Substitutions in an antibody against bone morphogenetic protein 3

The target is human bone morphogenetic protein 3: QWIEPRNCARRYLKVDFADIGWSEWIISPKSFDAYYCSGACQFPMPKSLKPSNHATIQSIVRAVGVVPGIPEPCCVPEKMSSLSILFFDENKNVVLKVYPNMTVESCACR

The starting antibody Fv, with its heavy and light chains each numbered sequentially, is: VH: QVQLVQSGAEVKKPGASVKVSCKASGYTLYLAVVNWMRQAPGQGLEWMGWILKFLDTTTYADKFQGRVTFTLDTSISTAYMELSRLRSDDTAVYYCARDYRRRDDGKKESIWGQGTLVTVSS VL: DVVMTQSPLSLPVTLGQPASISCRSSQSNDNEYGLTFLHWYLQKPGQSPQLLIYEVSNRASGVPDRFSGSGSGTDFTLKISRVEAEDVGVYYCMQVLYGSPTFGQGTKLEIK

This is the structural model for those sequences.
């Protein structure tokens, strides 16, 4: 039975540090919203899927069918943001460290 | 089956260094908090520190600060502990370990390597 | 620095009888940051340690329900309702304070 695939979009994912074994050293936060990208980048791609020119061309070449085996473009993070993690160092000083690219803000077809 | 397999026993002279390896099978150590412990003969467990490679974060216990270094080679899923300027009281079994939560019951599981005996003698 | 004190250090027990091991920390496991944890391990003869109880009272995967943990603040207890031959070994409590573990001295459980 065929089911229409959903379009590329940002999906919710909460990461709880206890689940991955990081919780015993982190003061804050205890979890964060990481999100992820999933979904189809089907021809024709509307502008809402934020395709690059390369992804648009790849999609067109696939749809025309002249070159076999061309895959659809991929649904991937476009904008990402950092997460600040607060913890105690070995001297019991409070340290705030910023880790880039921890949260997905938007997705795009690339 | 998730396992941590450590390198074999070593005999060292005082002043030398030792590097113990800890290889994971069936998963990556890149995302793990890998702890290192030791246990001198007839003694209790002593924590040495941990490494989390993904965030480039390490912590060394005060006693070992300046003498111990943890590294991880992600390409072969292997963590290393190197202890320098060895003394006779560094004779111990050295362990690597990591914790995680099992998916099927949500309970914590702790996985330890089999231990590596390091003997420091003149 | 944290000091973890276990008692007794040696515990001979008759098979089928209960056993109780006490652990006291020099620092409270209760704090405003919630970053203090208490665990129990068993090291059977010739083996690596294995986790028994995590976060005071939760049994680790595969641990029989005859093992239980309790306590708060600075005082914690591990109980075995009926000791079996396979329970022989050294029991360690361990407090994680701000990401840094400290083990107790160990309690050696033996069958009389």
């Amino acid at each position: 039975q065929w089911i229409e695939p959903r379009n590329c979009a940002r999906r919710y994912l909460k990461v709880d540090f206890a689940d991955i074994g990081w919780s015993e050293w982190i003061i804050s936060p205890k979890s964060f919203d990481a999100y992820y990208c999933s979904g189809a980048c089907q021809f024709p791609m509307p502008k809402s899927l934020k395709p690059s020119n390369h992804a648009t061309i790849q999609s067109i070449v696939r749809a025309v069918g002249v070159v076999p085996g061309i895959p659809e473009p991929c649904c991937v993070p476009e904008k990402m943001s950092s997460l600040s993690i607060l913890f105690f160092d070995e001297n019991k000083n409070v340290v705030l460290k910023v880790y880039p690219n921890m949260t997905v803000e938007s997705c795009a077809c690339r | 089956q998730v396992q941590l397999v450590q390198s074999g026993a070593e005999v060292k002279k005082p002043g030398a260094s030792v590097k113990v390896s800890c290889k994971a099978s069936g998963y990556t150590l890149y995302l793990a908090v890998v702890n290192w412990m030791r246990q001198a003969p007839g003694q209790g467990l002593e924590w040495m520190g941990w490494i989390l490679k993904f965030l480039d974060t390490t912590t060394y216990a005060d006693k070992f600060q300046g003498r111990v270094t943890f590294t991880l080679d992600t390409s072969i899923s292997t963590a290393y502990m190197e202890l320098s300027r060895l003394r006779s009281d560094d004779t111990a079994v050295y362990y690597c370990a990591r914790d995680y939560r099992r998916r099927d019951d949500g309970k914590k599981e702790s996985i330890w390597g089999q231990g590596t005996l390091v003997t420091v003698s003149s | 620095d944290v000091v973890m004190t276990q008692s007794p250090l040696s515990l001979p027990v008759t098979l089928g009888q209960p056993a109780s091991i006490s652990c006291r920390s020099s620092q409270s496991n209760d704090n405003e940051y919630g970053l203090t944890f208490l665990h129990w391990y068993l090291q059977k003869p010739g083996q690596s340690p294995q986790l028994l109880i995590y976060e005071v009272s939760n049994r680790a995967s595969g641990v029989p329900d005859r093992f239980s943990g309790s306590g708060s603040g600075t005082d914690f207890t591990l109980k075995i309702s009926r000791v079996e031959a396979e329970d022989v070994g050294v029991y360690y409590c361990m407090q994680v304070l701000y990401g840094s573990p400290t083990f107790g001295q160990g309690t050696k459980l033996e069958i009389k």

The structures and binding effects described here may be plausible, but all are computed rather than measured.

Heavy Lys108 forms a salt bridge with target Glu24, and light Phe37 rests against the same glutamate. How does affinity change with heavy Lys108Met and light Phe37Tyr together? Predicted affinity falls, so the starting design remains the current lead. The tyrosine still meets Glu24, but the methionine finds no stable partner. Losing the charge pair is the likely cost, although this variant cannot separate the two substitutions.

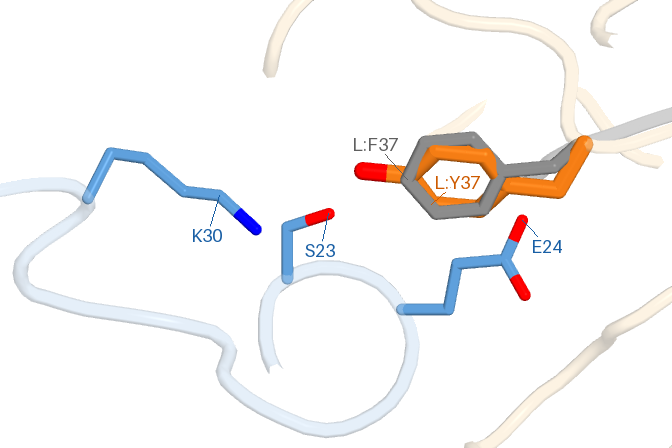
Light Phe37Tyr is shown near target Ser23, Glu24 and Lys30, with the old side chain gray, the new one orange and target residues blue. Only one of the repeated predictions is pictured each time, with dashes for its possible hydrogen bonds; the text counts only contacts that most of the models share.

Heavy Trp50 lies against target Trp25, and light Tyr33 against target Ile27 and Phe88. How would binding shift with heavy Trp50Met and light Tyr33Leu? It would likely weaken slightly, and the pair is dropped. Both new side chains keep the old partners, while heavy Val33 and Trp47 replace heavy Leu52 and Leu55 against Trp25. The rearranged hydrophobic surface may fit a little less well.

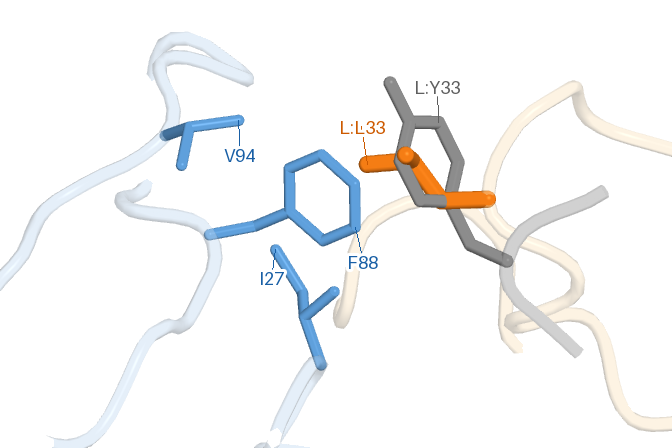
Light Tyr33Leu is shown with target Ile27, Phe88 and Val94.

Light Phe37 and Val96 both touch target Glu24. What would light Phe37Tyr with light Val96Lys do to complex formation? It is predicted to be strongly disfavoured, and neither is kept. No reliable bound arrangement emerges. A lysine near a glutamate sounds attractive, but there may be no room for a long, charged side chain where the compact valine sits.

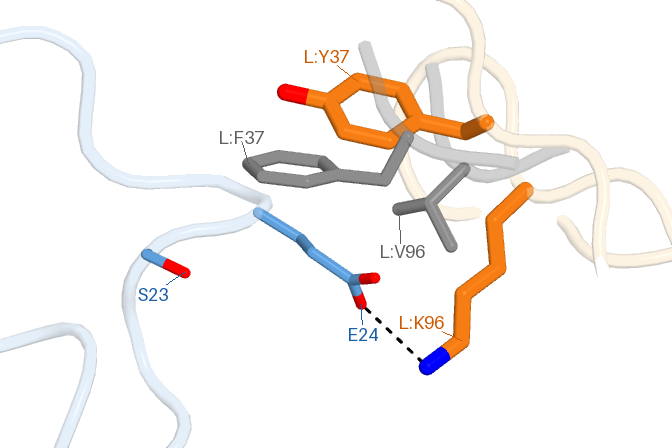
Light Phe37Tyr and Val96Lys are shown with target Ser23 and Glu24.

Light Leu35 contacts target Trp25, Ile26, Ile27 and Phe88. Does light Leu35Asn leave binding better or worse? Neither; predicted binding is about equal, and the current lead stands. The asparagine makes no lasting contact, but heavy Thr57 now meets target Phe87 and heavy Leu55 gains a backbone hydrogen bond to target Tyr99. This resettling of the heavy chain may offset the lost packing.

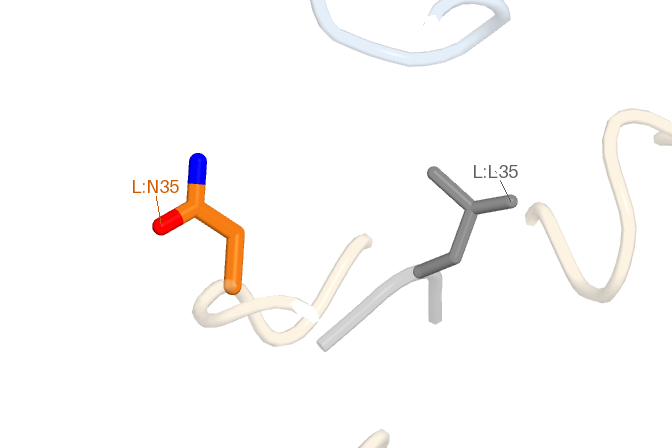
Light Leu35Asn is shown with the old binder overlaid on the new pose and no target residue near enough to draw.

Return to light Tyr33, beside target Ile27 and Phe88. What is the expected effect of light Tyr33Met? It is expected to have little effect, and the tyrosine stays. The methionine only grazes Phe88, which suggests that the aromatic ring's contacts contribute little here.

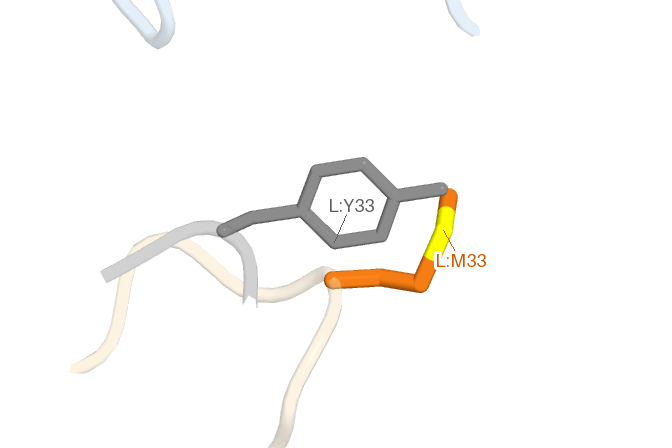
Light Tyr33Met is shown with the old binder overlaid on the new pose and no target residue within drawing range.

Light Gly99 shares a backbone-to-backbone hydrogen bond with target Glu24. Does light Gly99Ser make a weaker binder? Yes, it is predicted to be weaker, and it is set aside. The modelled complex is too uncertain to supply contacts. Glycine takes little room and bends easily, so in these surroundings even a small side chain may disturb the seating of the loop.

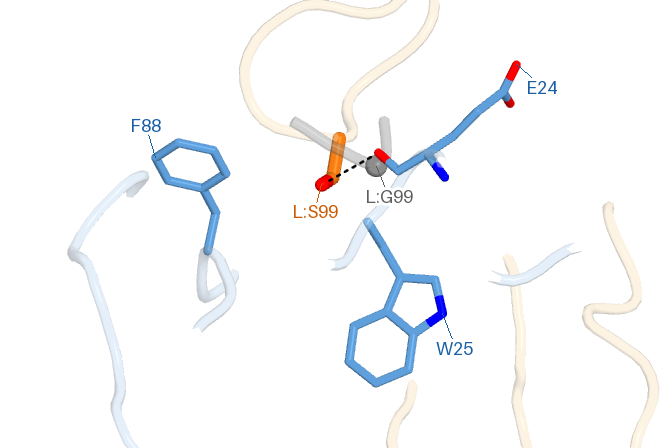
Light Gly99Ser is shown with target Glu24, Trp25 and Phe88.

Heavy Leu52, in CDR-H2, touches both Trp22 and Trp25 of the target. What happens to affinity with heavy Leu52Tyr? Predicted affinity falls sharply, and the leucine is retained. There is no dependable pose to inspect, but a larger, rigid ring with a polar tip plausibly fits poorly beside the two tryptophans.

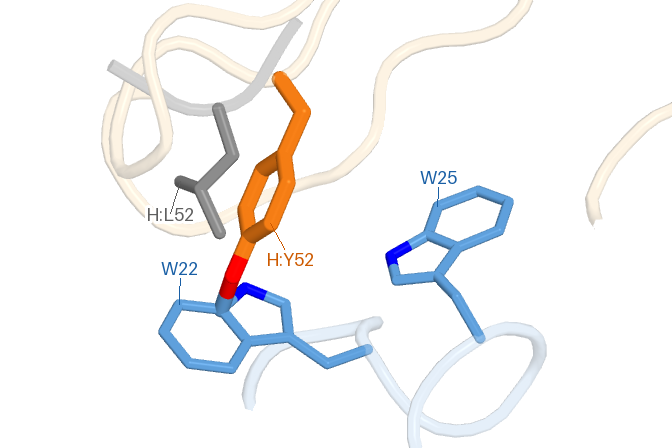
Heavy Leu52Tyr is shown with target Trp22 and Trp25.

Light Ser100, in CDR-L3, has no consistent contact with the target. How would binding shift with light Ser100Arg? It would probably strengthen, and this variant becomes the current lead. The arginine hydrogen-bonds to the backbone of target Glu90 and lies along target Lys92. Its length seems to let it reach a surface that serine cannot.

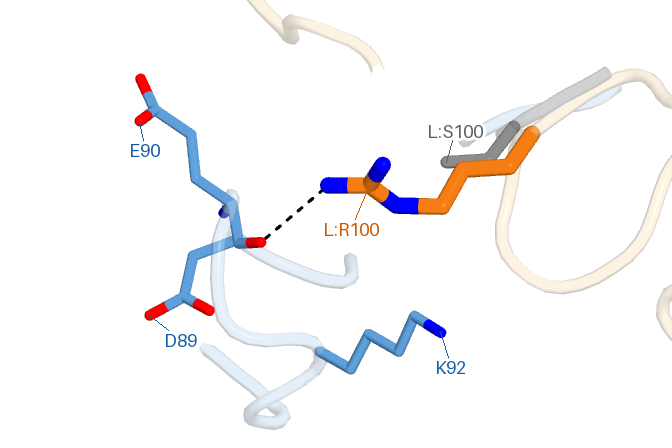
Light Ser100Arg is shown with target Asp89, Glu90 and Lys92.

With that arginine next door, light Gly99 still bonds to the backbone of target Glu24. What does light Gly99Ser do to complex formation now? It is predicted to leave it essentially unaffected, and is not adopted. The serine bonds to the Glu24 backbone and touches target Trp25, which trades heavy Leu52 and Leu55 for heavy Val33 and Asn35. Gains and losses may cancel.

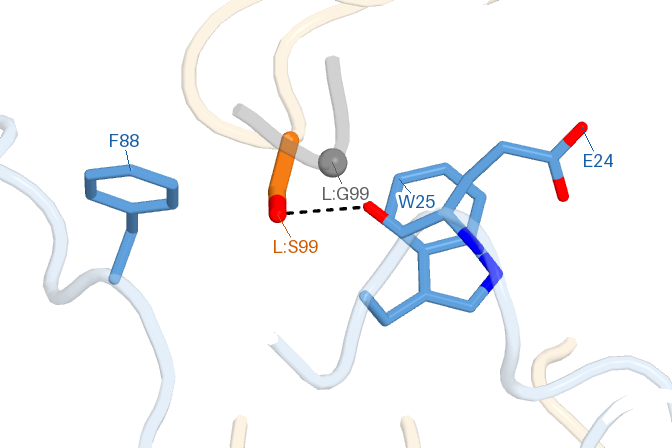
Light Gly99Ser appears beside target Glu24, Trp25 and Phe88.

Heavy Thr57 only brushes target Tyr99, and in the current lead light Leu35 has no steady partner. Is binding better or worse with heavy Thr57Ile and light Leu35Lys? Better, by prediction, and both enter the current lead. The isoleucine nestles against target Trp25 and Phe87, while the lysine holds no regular contact. A hydrophobic side chain meeting aromatic rings is the likelier explanation, though the pair alone cannot establish that.

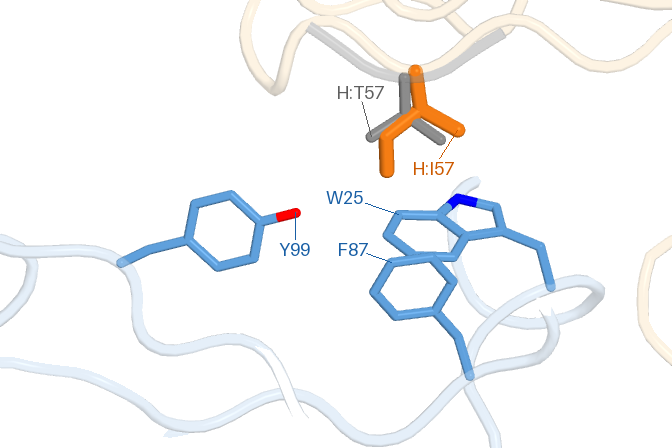
Heavy Thr57Ile is shown with target Trp25, Phe87 and Tyr99.

Light Phe37 still rests on target Glu24. What should we expect from light Phe37Tyr by itself? It is expected to have no appreciable effect on binding, so the phenylalanine stays. The tyrosine keeps the same contact, and its hydroxyl appears tolerated. This points toward heavy Lys108Met and light Val96Lys as the causes of the earlier losses, although the background has since changed.

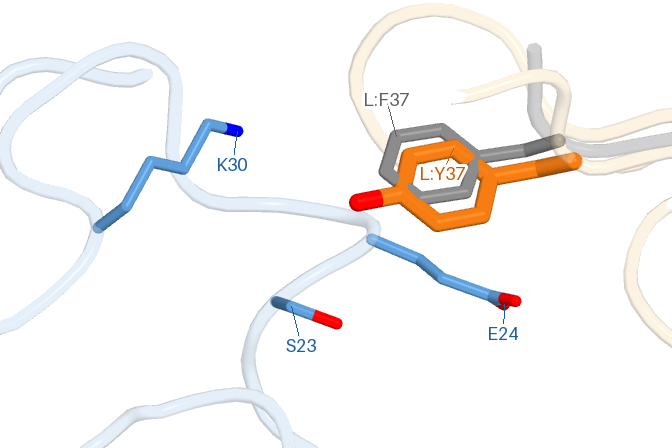
Light Phe37Tyr is shown with target Ser23, Glu24 and Lys30.

Heavy Leu52 contacts target Trp22 and Trp25, and heavy Ile57 contacts target Trp25 and Phe87. Do heavy Leu52Asn and Ile57Arg make a weaker binder? Yes, a far weaker one in the prediction, and both are discarded. The asparagine keeps only Trp25, and the arginine lies against target Phe87 and Asp89. Target Trp22 also loses heavy Leu31 and Leu55, and Trp25 loses heavy Trp50. Polar side chains probably suit this aromatic patch badly, but the blame cannot be divided.

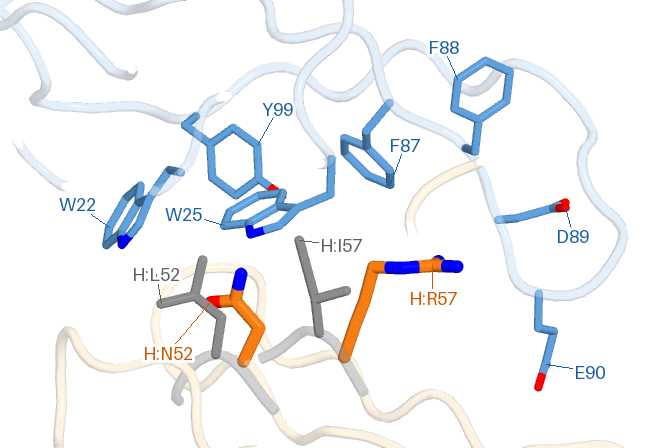
Heavy Ile57Arg and Leu52Asn are shown with target Trp22, Trp25, Phe87, Phe88, Asp89, Glu90 and Tyr99.

Now take heavy Ile57 alone, against target Trp25 and Phe87. How does the reversal, heavy Ile57Thr, affect complex formation? It is predicted to be disfavoured, so the isoleucine remains. The threonine merely skims target Tyr99, and light Arg100 leaves target Lys92. Because light Lys35 is still present, this comparison isolates a benefit from the isoleucine, probably through its hydrophobic packing.

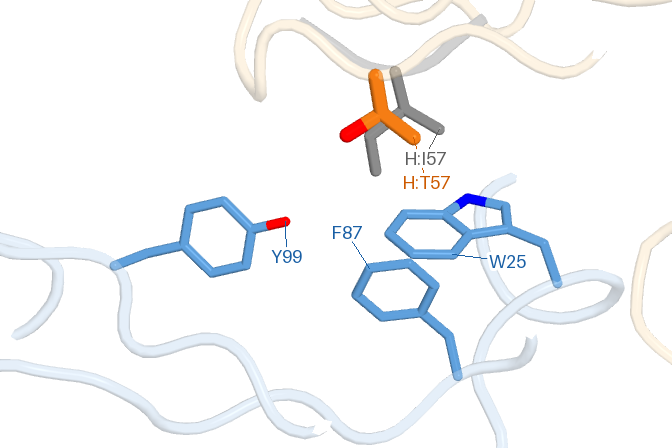
Heavy Ile57Thr is shown with target Trp25, Phe87 and Tyr99.

Heavy Trp50 sits against target Trp25, while light Tyr33 now touches target Ile27 and Lys30, with a backbone hydrogen bond to the latter. Do heavy Trp50Leu and light Tyr33Gln leave binding better or worse? Much worse, as modelled, and the current lead is unchanged. The leucine still reaches Trp25, but the glutamine scarcely meets Ile27 and Lys30. Target Lys92 loses both its salt bridge with light Asp1 and its packing with light Arg100. Those indirect losses may matter, though the contacts do not clearly explain so large a drop.

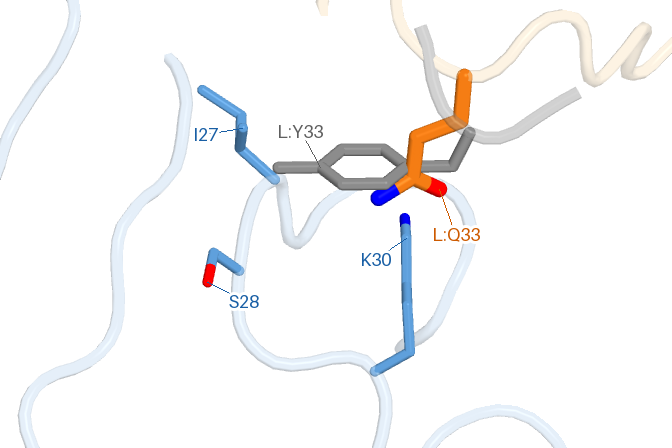
Light Tyr33Gln is shown with target Ile27, Ser28 and Lys30.

Light Gly99 keeps its backbone bond to target Glu24 in the current lead, which now includes heavy Ile57 and light Lys35. What is the expected effect of light Gly99Ser here? It is expected to enhance binding, and this variant becomes the current lead. The serine hydrogen-bonds to the backbones of target Glu24 and Trp25 and presses against Trp25, while light Tyr98 gains target Lys92. The same substitution has gone from unfavourable to neutral to favourable, perhaps because the intervening changes position the loop to use its hydroxyl.

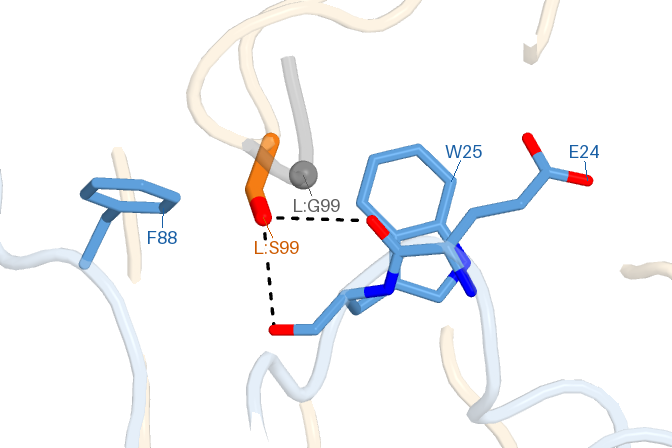
Light Gly99Ser is drawn alongside target Glu24, Trp25 and Phe88.

Heavy Asp99, in CDR-H3, holds a negative charge close to target Glu24. Does heavy Asp99Thr make a weaker binder? No, predicted binding is about unchanged, and the aspartate stays. The threonine removes the like-charge pairing and lightly touches target Ile20 and Gly21. The repulsion may have cost little, possibly because heavy Lys108 supplies a positive charge nearby.

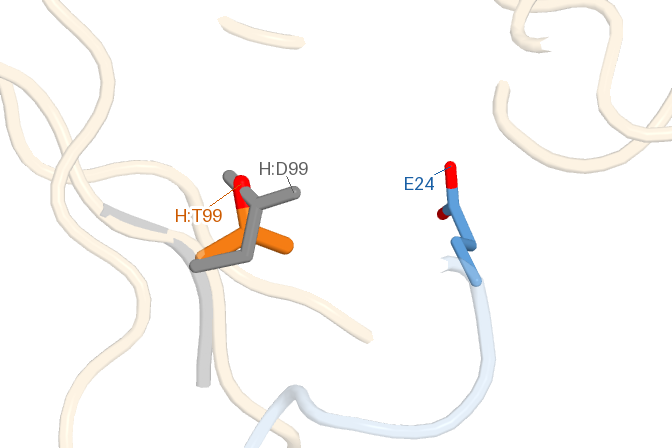
Heavy Asp99Thr is shown with target Glu24.

Heavy Trp50 remains against target Trp25. How does affinity respond to heavy Trp50Ile? Predicted affinity holds steady, and the substitution is not carried forward. The isoleucine keeps that contact, heavy Trp47 joins it as heavy Asn35 and light Val96 withdraw, and heavy Asp56 gains a salt bridge with target Lys97. A large ring seems dispensable here, at least when other residues can adjust.

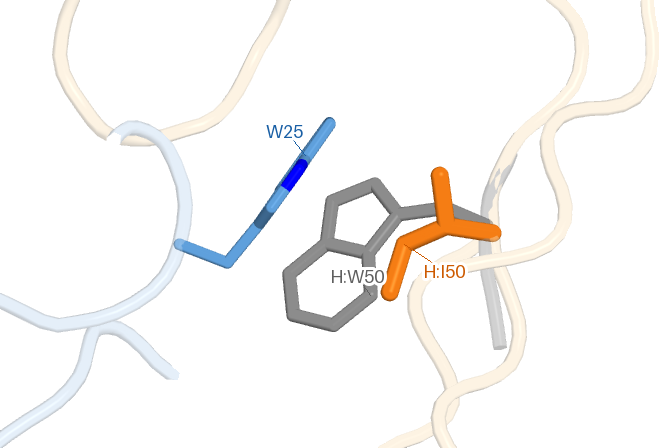
Heavy Trp50Ile is shown with target Trp25.

Light Tyr98 leans on target Phe88 and Lys92. How would binding shift with light Tyr98Gly? It would probably not shift, and the current lead stands. The glycine hardly reaches Phe88, and the salt bridge from heavy Arg101 to target Asp19 is lost, but heavy Asp62 forms one with Lys92. That may compensate, though the contacts do not fully explain why losing the ring costs so little.

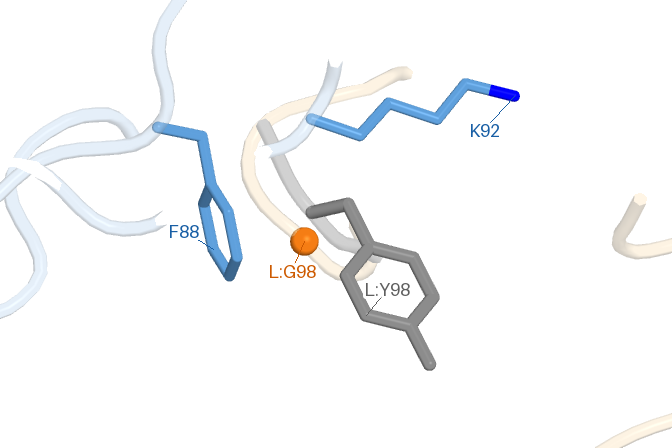
Light Tyr98Gly is shown with target Phe88 and Lys92.

The best design overall carries heavy Thr57Ile with light Leu35Lys, Gly99Ser and Ser100Arg. It is predicted to bind far better than the start, with moderate confidence in the modelled interface. Its sequence is: VH: QVQLVQSGAEVKKPGASVKVSCKASGYTLYLAVVNWMRQAPGQGLEWMGWILKFLDITTYADKFQGRVTFTLDTSISTAYMELSRLRSDDTAVYYCARDYRRRDDGKKESIWGQGTLVTVSS VL: DVVMTQSPLSLPVTLGQPASISCRSSQSNDNEYGKTFLHWYLQKPGQSPQLLIYEVSNRASGVPDRFSGSGSGTDFTLKISRVEAEDVGVYYCMQVLYSRPTFGQGTKLEIK

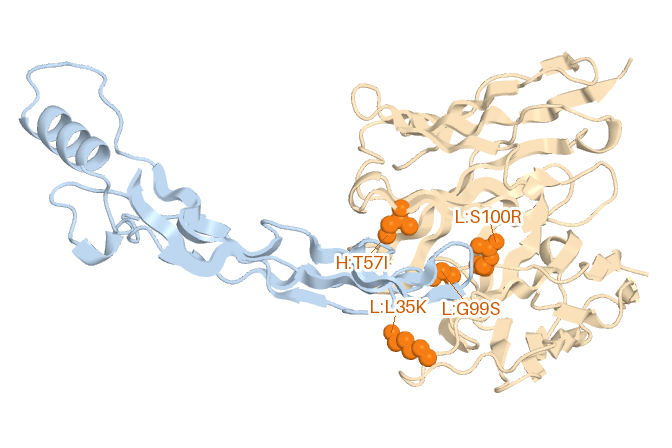
The whole final complex is shown with the target pale blue, the binder pale orange and the side chains that differ from the start as orange spheres.

What, then, does this target want from a binder? The predictions favour hydrophobic cover for target Trp22, Trp25 and Phe87, supplied largely by heavy positions 50, 52, 54, 55 and 57. Leucine suits heavy 52, isoleucine outperforms threonine at heavy 57, and heavy 50 accepts tryptophan or isoleucine. Around target Glu24, they favour keeping the positive heavy Lys108, the hydrogen-bonding light His39, an aromatic ring at light 37 and the compact light Val96. Arginine at light 100 reaches toward target Glu90 and Lys92, and serine at light 99 bonds to the target backbone, though it helps only once the other retained substitutions are present.

The predictions argue against tyrosine at heavy 52 and polar residues at heavy 52 and 57 together. On the evidence of paired substitutions, they also discourage lysine at light 96, loss of the charge at heavy 108, and shrinking heavy 50 and light 33 at once. Light 33, 35 and 98 and heavy 99 each tolerate the single substitution tried, so a contact seen in a model need not be one that predicted binding depends on.